# Design review: a minibinder for a helix-turn-helix domain-containing protein

Target, a helix-turn-helix domain-containing protein: MSRTRFAQSDPGATLRDGLPDRYLTPEDLVTLFGLESVETVYTWRKKRTGPPGFRVGKHIRYDPADVRAWVTQQTAAEAEAA

Starting minibinder: GGPNVKLSGEELLARHREIVRLMREALRTEDERYVRRAMEIARPSRILRMAAAVELPHYREGRRRAARAA

Structure prediction before any mutation:
Amino acid sequence: MSRTRFAQSDPGATLRDGLPDRYLTPEDLVTLFGLESVETVYTWRKKRTGPPGFRVGKHIRYDPADVRAWVTQQTAAEAEAA
Amino acid sequence: GGPNVKLSGEELLARHREIVRLMREALRTEDERYVRRAMEIARPSRILRMAAAVELPHYREGRRRAARAA
Repeated sequence: MSRTRFAQSDPGATLRDGLPDRYLTPEDLVTLFGLESVETVYTWRKKRTGPPGFRVGKHIRYDPADVRAWVTQQTAAEAEAA
Repeated sequence: GGPNVKLSGEELLARHREIVRLMREALRTEDERYVRRAMEIARPSRILRMAAAVELPHYREGRRRAARAA
């Protein structure tokens, strides 16, 4: 089955639209943060250094509020390490 | 300093707060210039660019009909 909605949109439009009002996929994090690949997100999960996620069946989803909070914590952590 | 100068912890936090404030102003006023300023402030730091991304306002397009009719 083709996921044509991934191919429709301008990636810049997604970044300009910010966090959507829905659960996010690992691919949404790639688009949101401009990551090189979804492998970065999987590495974050393995090392427990990324935003918290939860499972829906075999898939991982992210609450937008948790993603925002995680980013806030990242800047605080980097500021403390400085 | 040049672009290789690391932001201090205080400056990092101050810029993060400013990004949040600017994005809230962009949403309230619907003035995209606030977004552009926030992106400029965030530019030197990946963490700040991530902050800008999560705070980017989600404009309703209810006004799109009015603009199209004009």

All structures here were modeled, so every effect on binding is a prediction, not a measurement.

## Trial 1: G9Y

When G9Y was introduced into the starting design, the first parent, predicted binding declined sharply. Binder G9, in helix 1, had grazed target A79 and A82. The variant could not be placed reliably, so it is only an inference that the ring was too bulky there. The parent was kept.

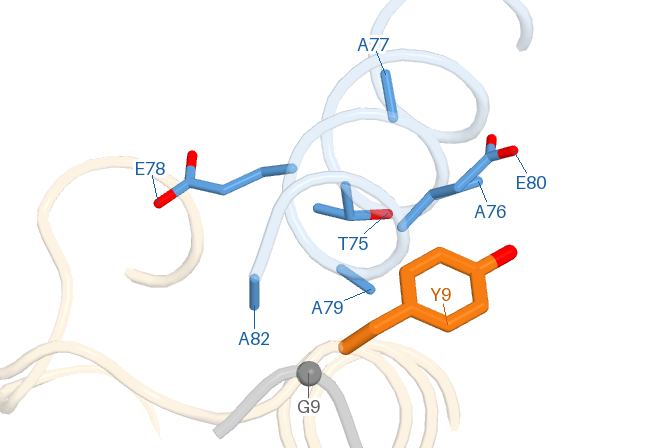
G9Y near target A79 and A82, with the variant laid onto the parent's pose (old side chain gray, new orange, target residues blue). These views use one predicted model apiece and draw its polar contacts as dashes; some don't hold up in repeat predictions, and the text doesn't count them.

## Trial 2: E32A and A51E

E32A with A51E was predicted to be far worse than the parent, which stayed. Binder position 32, in helix 2, had no stable target contact either way. In helix 3, A51 had brushed target V71, whereas E51 brushed R68 and T72. The binder shifted, losing H16's hydrogen bond to target T75 and the packing of L13 and V54 against target A79 and V71. A carboxylate may have suited this nonpolar spot poorly, though A51E was not tested alone.

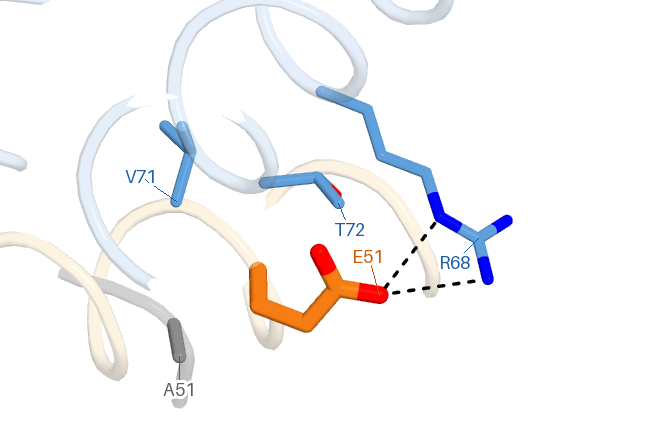
A51E beside target R68, V71 and T72.

## Trial 3: I47A and L48Q

With I47A and L48Q, both in helix 3, the binder was expected to bind much less tightly. Binder I47 had rested against target Q74, T75 and E78, while L48 had no lasting target contact. No dependable pose emerged, leaving lost packing and disturbed folding both possible. The pair was dropped.

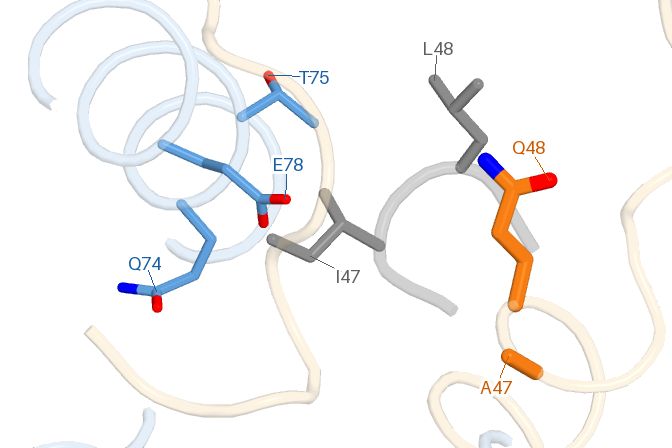
I47A and L48Q with target Q74, T75 and E78, the variant laid onto the parent's pose.

## Trial 4: I47A and M50W

Once I47A and M50W were introduced, the modeled interaction remained about as strong, and the parent stayed. Binder A47 kept target Q74 and T75 but lost E78, which gained a hydrogen bond from binder S45. W50 retained methionine's contacts with target F33, W70 and V71 and added W44 and Q74. The pose moved, and binder V54 left target R68. The aromatic patch evidently had room for tryptophan, and I47A alone seemed unlikely to explain trial 3.

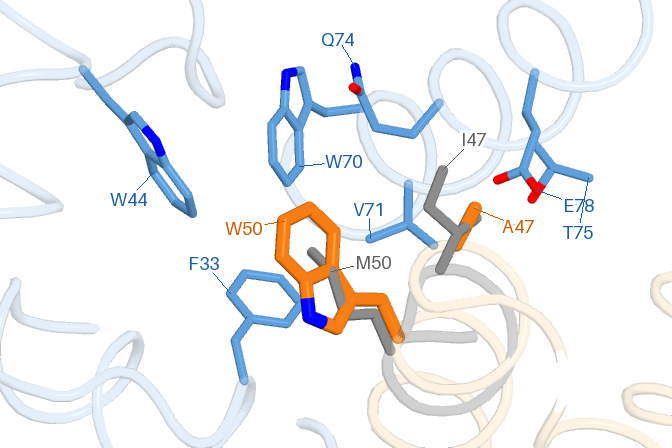
M50W and I47A among target F33, W44, W70, V71, Q74, T75 and E78.

## Trial 5: I47S and H58N

With I47S and H58N, the binder's predicted hold was essentially unchanged, so neither was adopted. Binder S47 still lay against target Q74 and T75 and, like S45, formed a hydrogen bond to E78. In helix 3, H58 had hydrogen-bonded to the backbone of target D17 and L19 and leaned on P20, whereas N58 only skimmed D17 and L19. Either histidine's bonds mattered little or the new ones compensated.

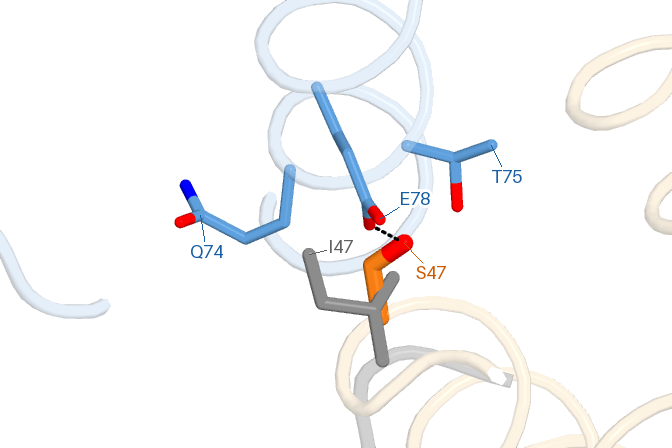
I47S beside target Q74, T75 and E78.

## Trial 6: R46N

When R46N was introduced, predicted binding held steady. Binder R46, in helix 3, had just reached target L35, and N46 had no consistent contact. Although the pose shifted, the arginine appeared dispensable. The parent remained.

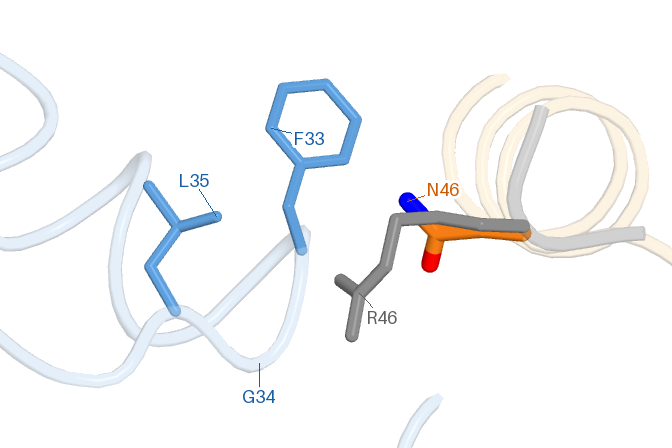
R46N near target F33, G34 and L35.

## Trial 7: L48A and E55R

The prediction for L48A with E55R was far worse than for the parent. Binder L48 had no stable target contact, but E55, also in helix 3, had lain against target R68 in a salt bridge. The variant lacked a trustworthy pose and was discarded. Placing arginine opposite arginine was a plausible cause, though losing L48 may have contributed.

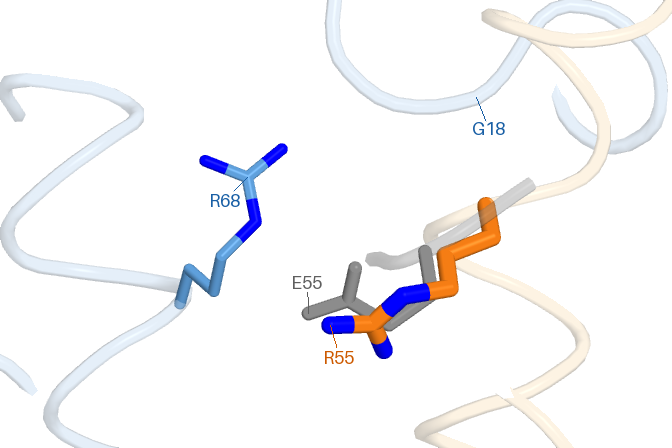
E55R near target G18 and R68, with the variant laid onto the parent's pose.

## Trial 8: H16Y and E55K

With H16Y and E55K, the binder was expected to bind far more weakly, and the parent stayed. Binder H16, in helix 1, had sat against target V71, T72 and T75, hydrogen-bonding to T75. Tyrosine brought a larger ring, while lysine reversed the charge facing target R68. The complex could not be modeled with confidence, and either mutation could have been responsible.

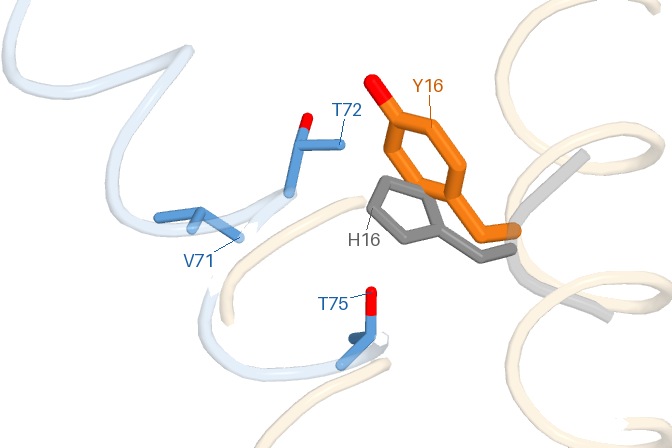
H16Y near target V71, T72 and T75, with the variant laid onto the parent's pose.

## Trial 9: E32P and I47G

Once E32P and I47G were introduced, the modeled interaction weakened, and both were dropped. Binder position 32 still had no steady contact, and G47 traded isoleucine's packing for glancing contact with target V71, T75 and E78. Binder S45 hydrogen-bonded to target E78 and M50 reached W44, but V54 lost R68. Proline and glycine both tend to destabilize helices, so the cost may have lain partly in the fold.

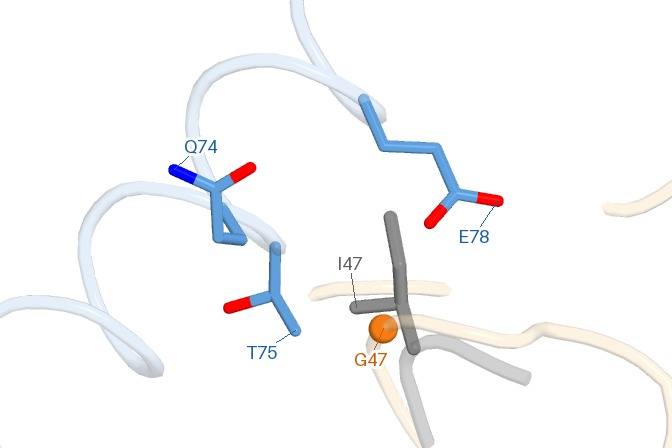
I47G opposite target Q74, T75 and E78.

## Trial 10: E55Q

With E55Q, the binder's predicted hold loosened greatly, and the parent was retained. Binder Q55 made only faint contact with target R68, replacing the salt bridge. The pose shifted, and binder H16 lost its hydrogen bond to target T75. Because glutamine is close to glutamate in size, this single mutation pointed to the negative charge, consistent with trials 7 and 8.

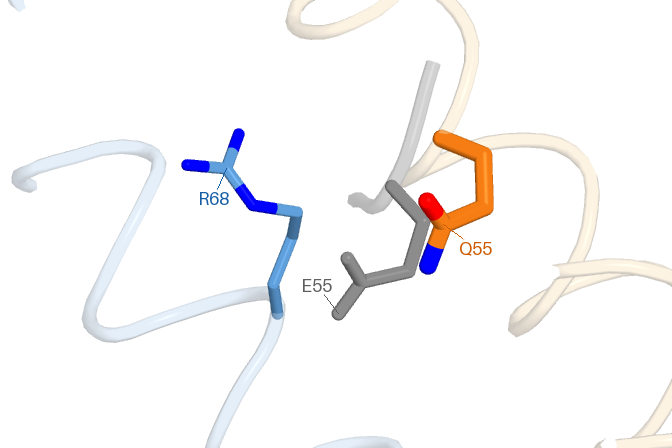
E55Q facing target R68.

## Trial 11: H58F

When H58F was introduced, predicted binding improved, and the variant became the parent. Binder H58 had engaged the target's D17–P20 stretch, whereas F58 settled against P64, A65 and R68 on a target helix. In the shifted pose, binder V54 also met target V67, and P57 met L32. Burying a nonpolar ring against proline, alanine and the aliphatic part of arginine probably outweighed the lost backbone hydrogen bonds.

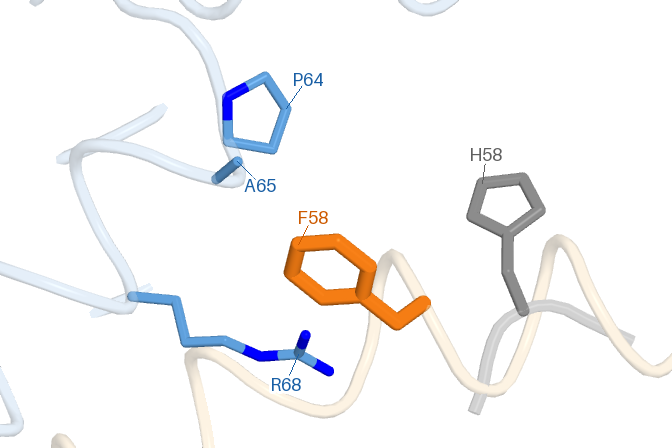
H58F beside target P64, A65 and R68, with the old binder laid onto the new pose.

## Trial 12: L12S and M50V

L12S with M50V came out far worse in the prediction, so the H58F parent stayed. Binder L12, in helix 1, had covered target T75, E78 and A79, and M50 had contacted F33 and W70. The variant had no credible pose. Both side chains became shorter, probably removing nonpolar packing, but their effects could not be separated.

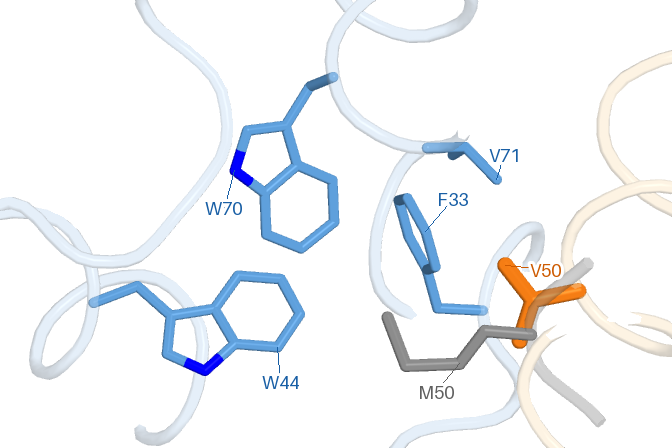
M50V near target F33, W44, W70 and V71.

## Trial 13: L13A and P57M

With L13A and P57M, the binder was expected to bind more tightly, and both were carried into the new parent. In helix 1, binder L13 had pressed against target T75 and A79, while A13 merely grazed A79. In helix 3, P57 had contacted target L32, and M57 extended this to L24 and P64. Binder H16 lost its hydrogen bond to target T75, A53 lost F33, and V54 lost V67. Reaching further over this hydrophobic patch, or removing a helical proline, could explain the gain, but neither mutation was isolated.

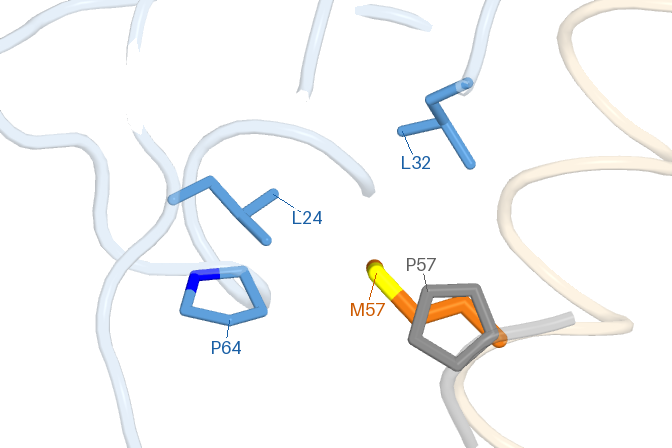
P57M among target L24, L32 and P64.

## Trial 14: L7E and L12G

Once L7E and L12G were introduced, the modeled interaction weakened severely, and the parent stayed. Binder L7, in a loop, had brushed target A82, and L12 had rested on T75 and E78. Neither replacement kept a stable contact. Together with trial 12, this suggested that L12 mattered, although it was never changed alone.

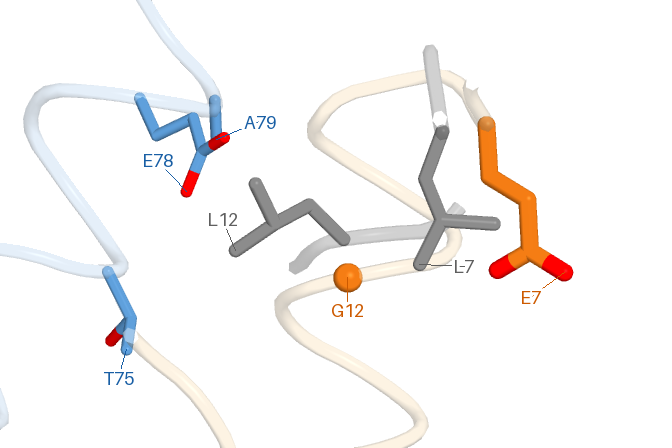
L12G and L7E with target T75, E78 and A79.

## Trial 15: E61K

With E61K, the binder's predicted hold was about the same. Binder E61, in helix 3, had sat near the like charge of target D21, while K61 lightly touched P64 without forming a salt bridge. Any repulsion had apparently cost little, and the mutation was not adopted.

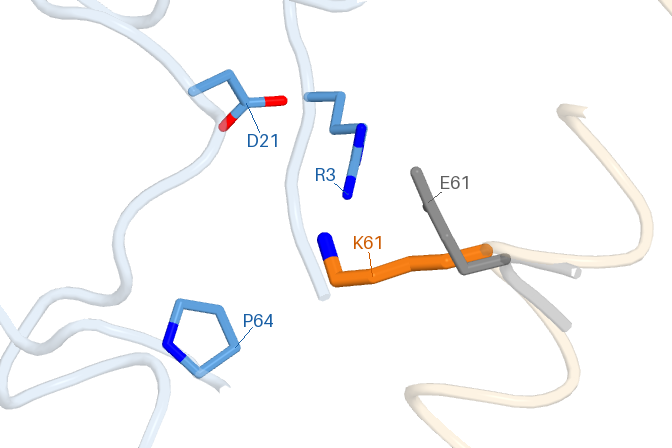
E61K near target R3, D21 and P64.

## Trial 16: I47L and R68T

When I47L and R68T were introduced, predicted binding declined, and the parent was kept. Binder L47 retained target Q74 and T75 but lost E78. The binder's own position 68, in helix 3, had no steady contact before or after. The pose shifted, restoring binder H16's hydrogen bond to target T75 but separating V54 from target V71. Since A47 had lost the same E78 contact in trial 4 without a net penalty, that loss did not clearly explain the result.

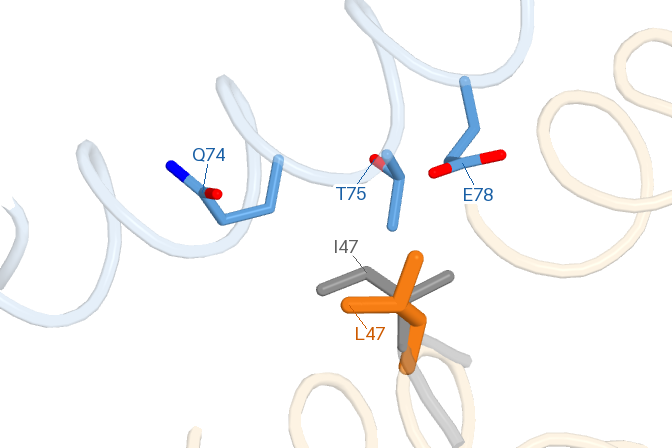
I47L beside target Q74, T75 and E78.

## Trial 17: F58V

F58V was predicted to be worse than the parent and was dropped. Binder F58 had lain against target P64 and R68, whereas V58 contacted G18 and L19. Binder M57 also exchanged target P64 for P20. Hydrophobicity alone seemed insufficient, and phenylalanine's size and shape probably let it cover the target helix.

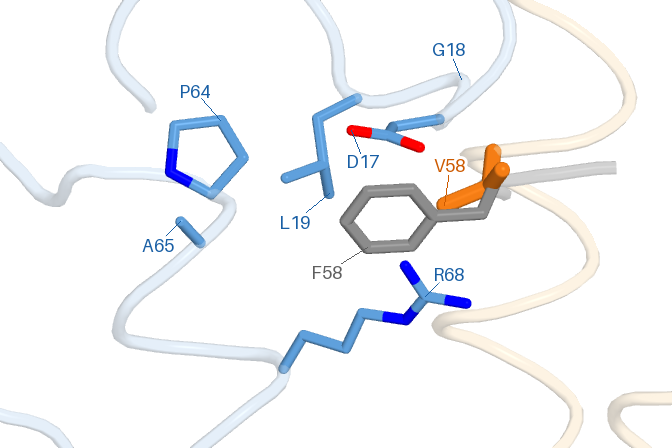
F58V with target G18, L19, P64 and R68.

## Trial 18: M57L

With M57L, the binder was expected to bind about as tightly, and the parent stayed. Binder L57 kept target L24 but lost methionine's contacts with L32 and P64. This suggested that reaching L24, or simply avoiding proline, mattered more than covering the whole patch.

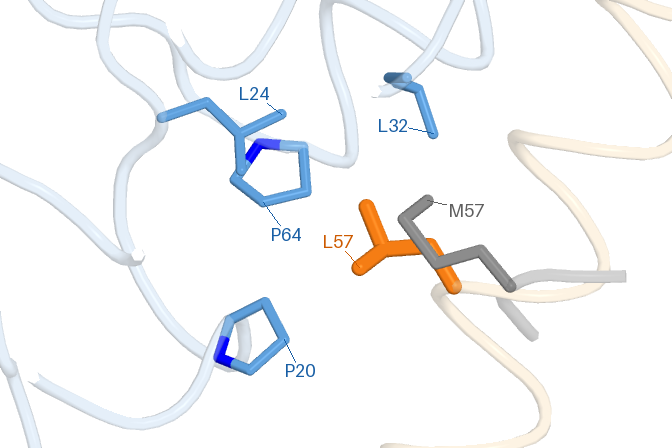
M57L among target P20, L24, L32 and P64.

## The final design and what the target wants

The best design came from trial 13 and carried L13A, P57M and H58F. It had a confidently modeled interface and was predicted to bind far better than the starting design.

Final sequence: GGPNVKLSGEELAARHREIVRLMREALRTEDERYVRRAMEIARPSRILRMAAAVELMFYREGRRRAARAA

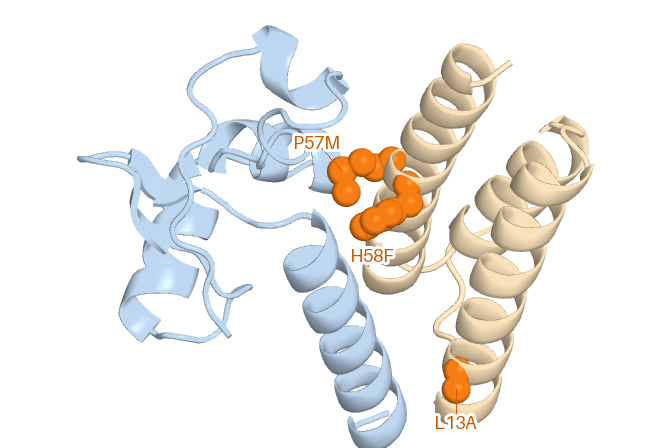
The final complex, with the target pale blue, the binder pale orange and side chains that differ from the start as orange spheres.

The predictions favored a largely nonpolar helix 3 face with a well-placed negative charge. The clearest preferences were for binder E55, paired with target R68, and F58, against target P64 and R68. Binder position 57 accepted methionine or leucine reaching target L24. Position 50 suited a large hydrophobic side chain against target F33 and W70, with tryptophan tolerated alongside I47A.

Several other contacts completed the modeled interface, though none was tested alone. Binder A53 met target L32, V54 met target F33, R68 and V71, and binder R65 formed a salt bridge with target D21. Binder L12, H16 and I47 lined the target helix from T72 to E78. Position 47 tolerated alanine or serine in some combinations, while R46N and E61K made little predicted difference.

The predictions argued most directly against neutralizing or reversing binder E55, shrinking F58 to valine, or placing tyrosine at position 9. Paired mutations gave weaker grounds for avoiding small residues at binder positions 12 and 50, glutamate at 51, tyrosine at 16, glycine or leucine at 47, and changes to E32 or L48, which may support the fold.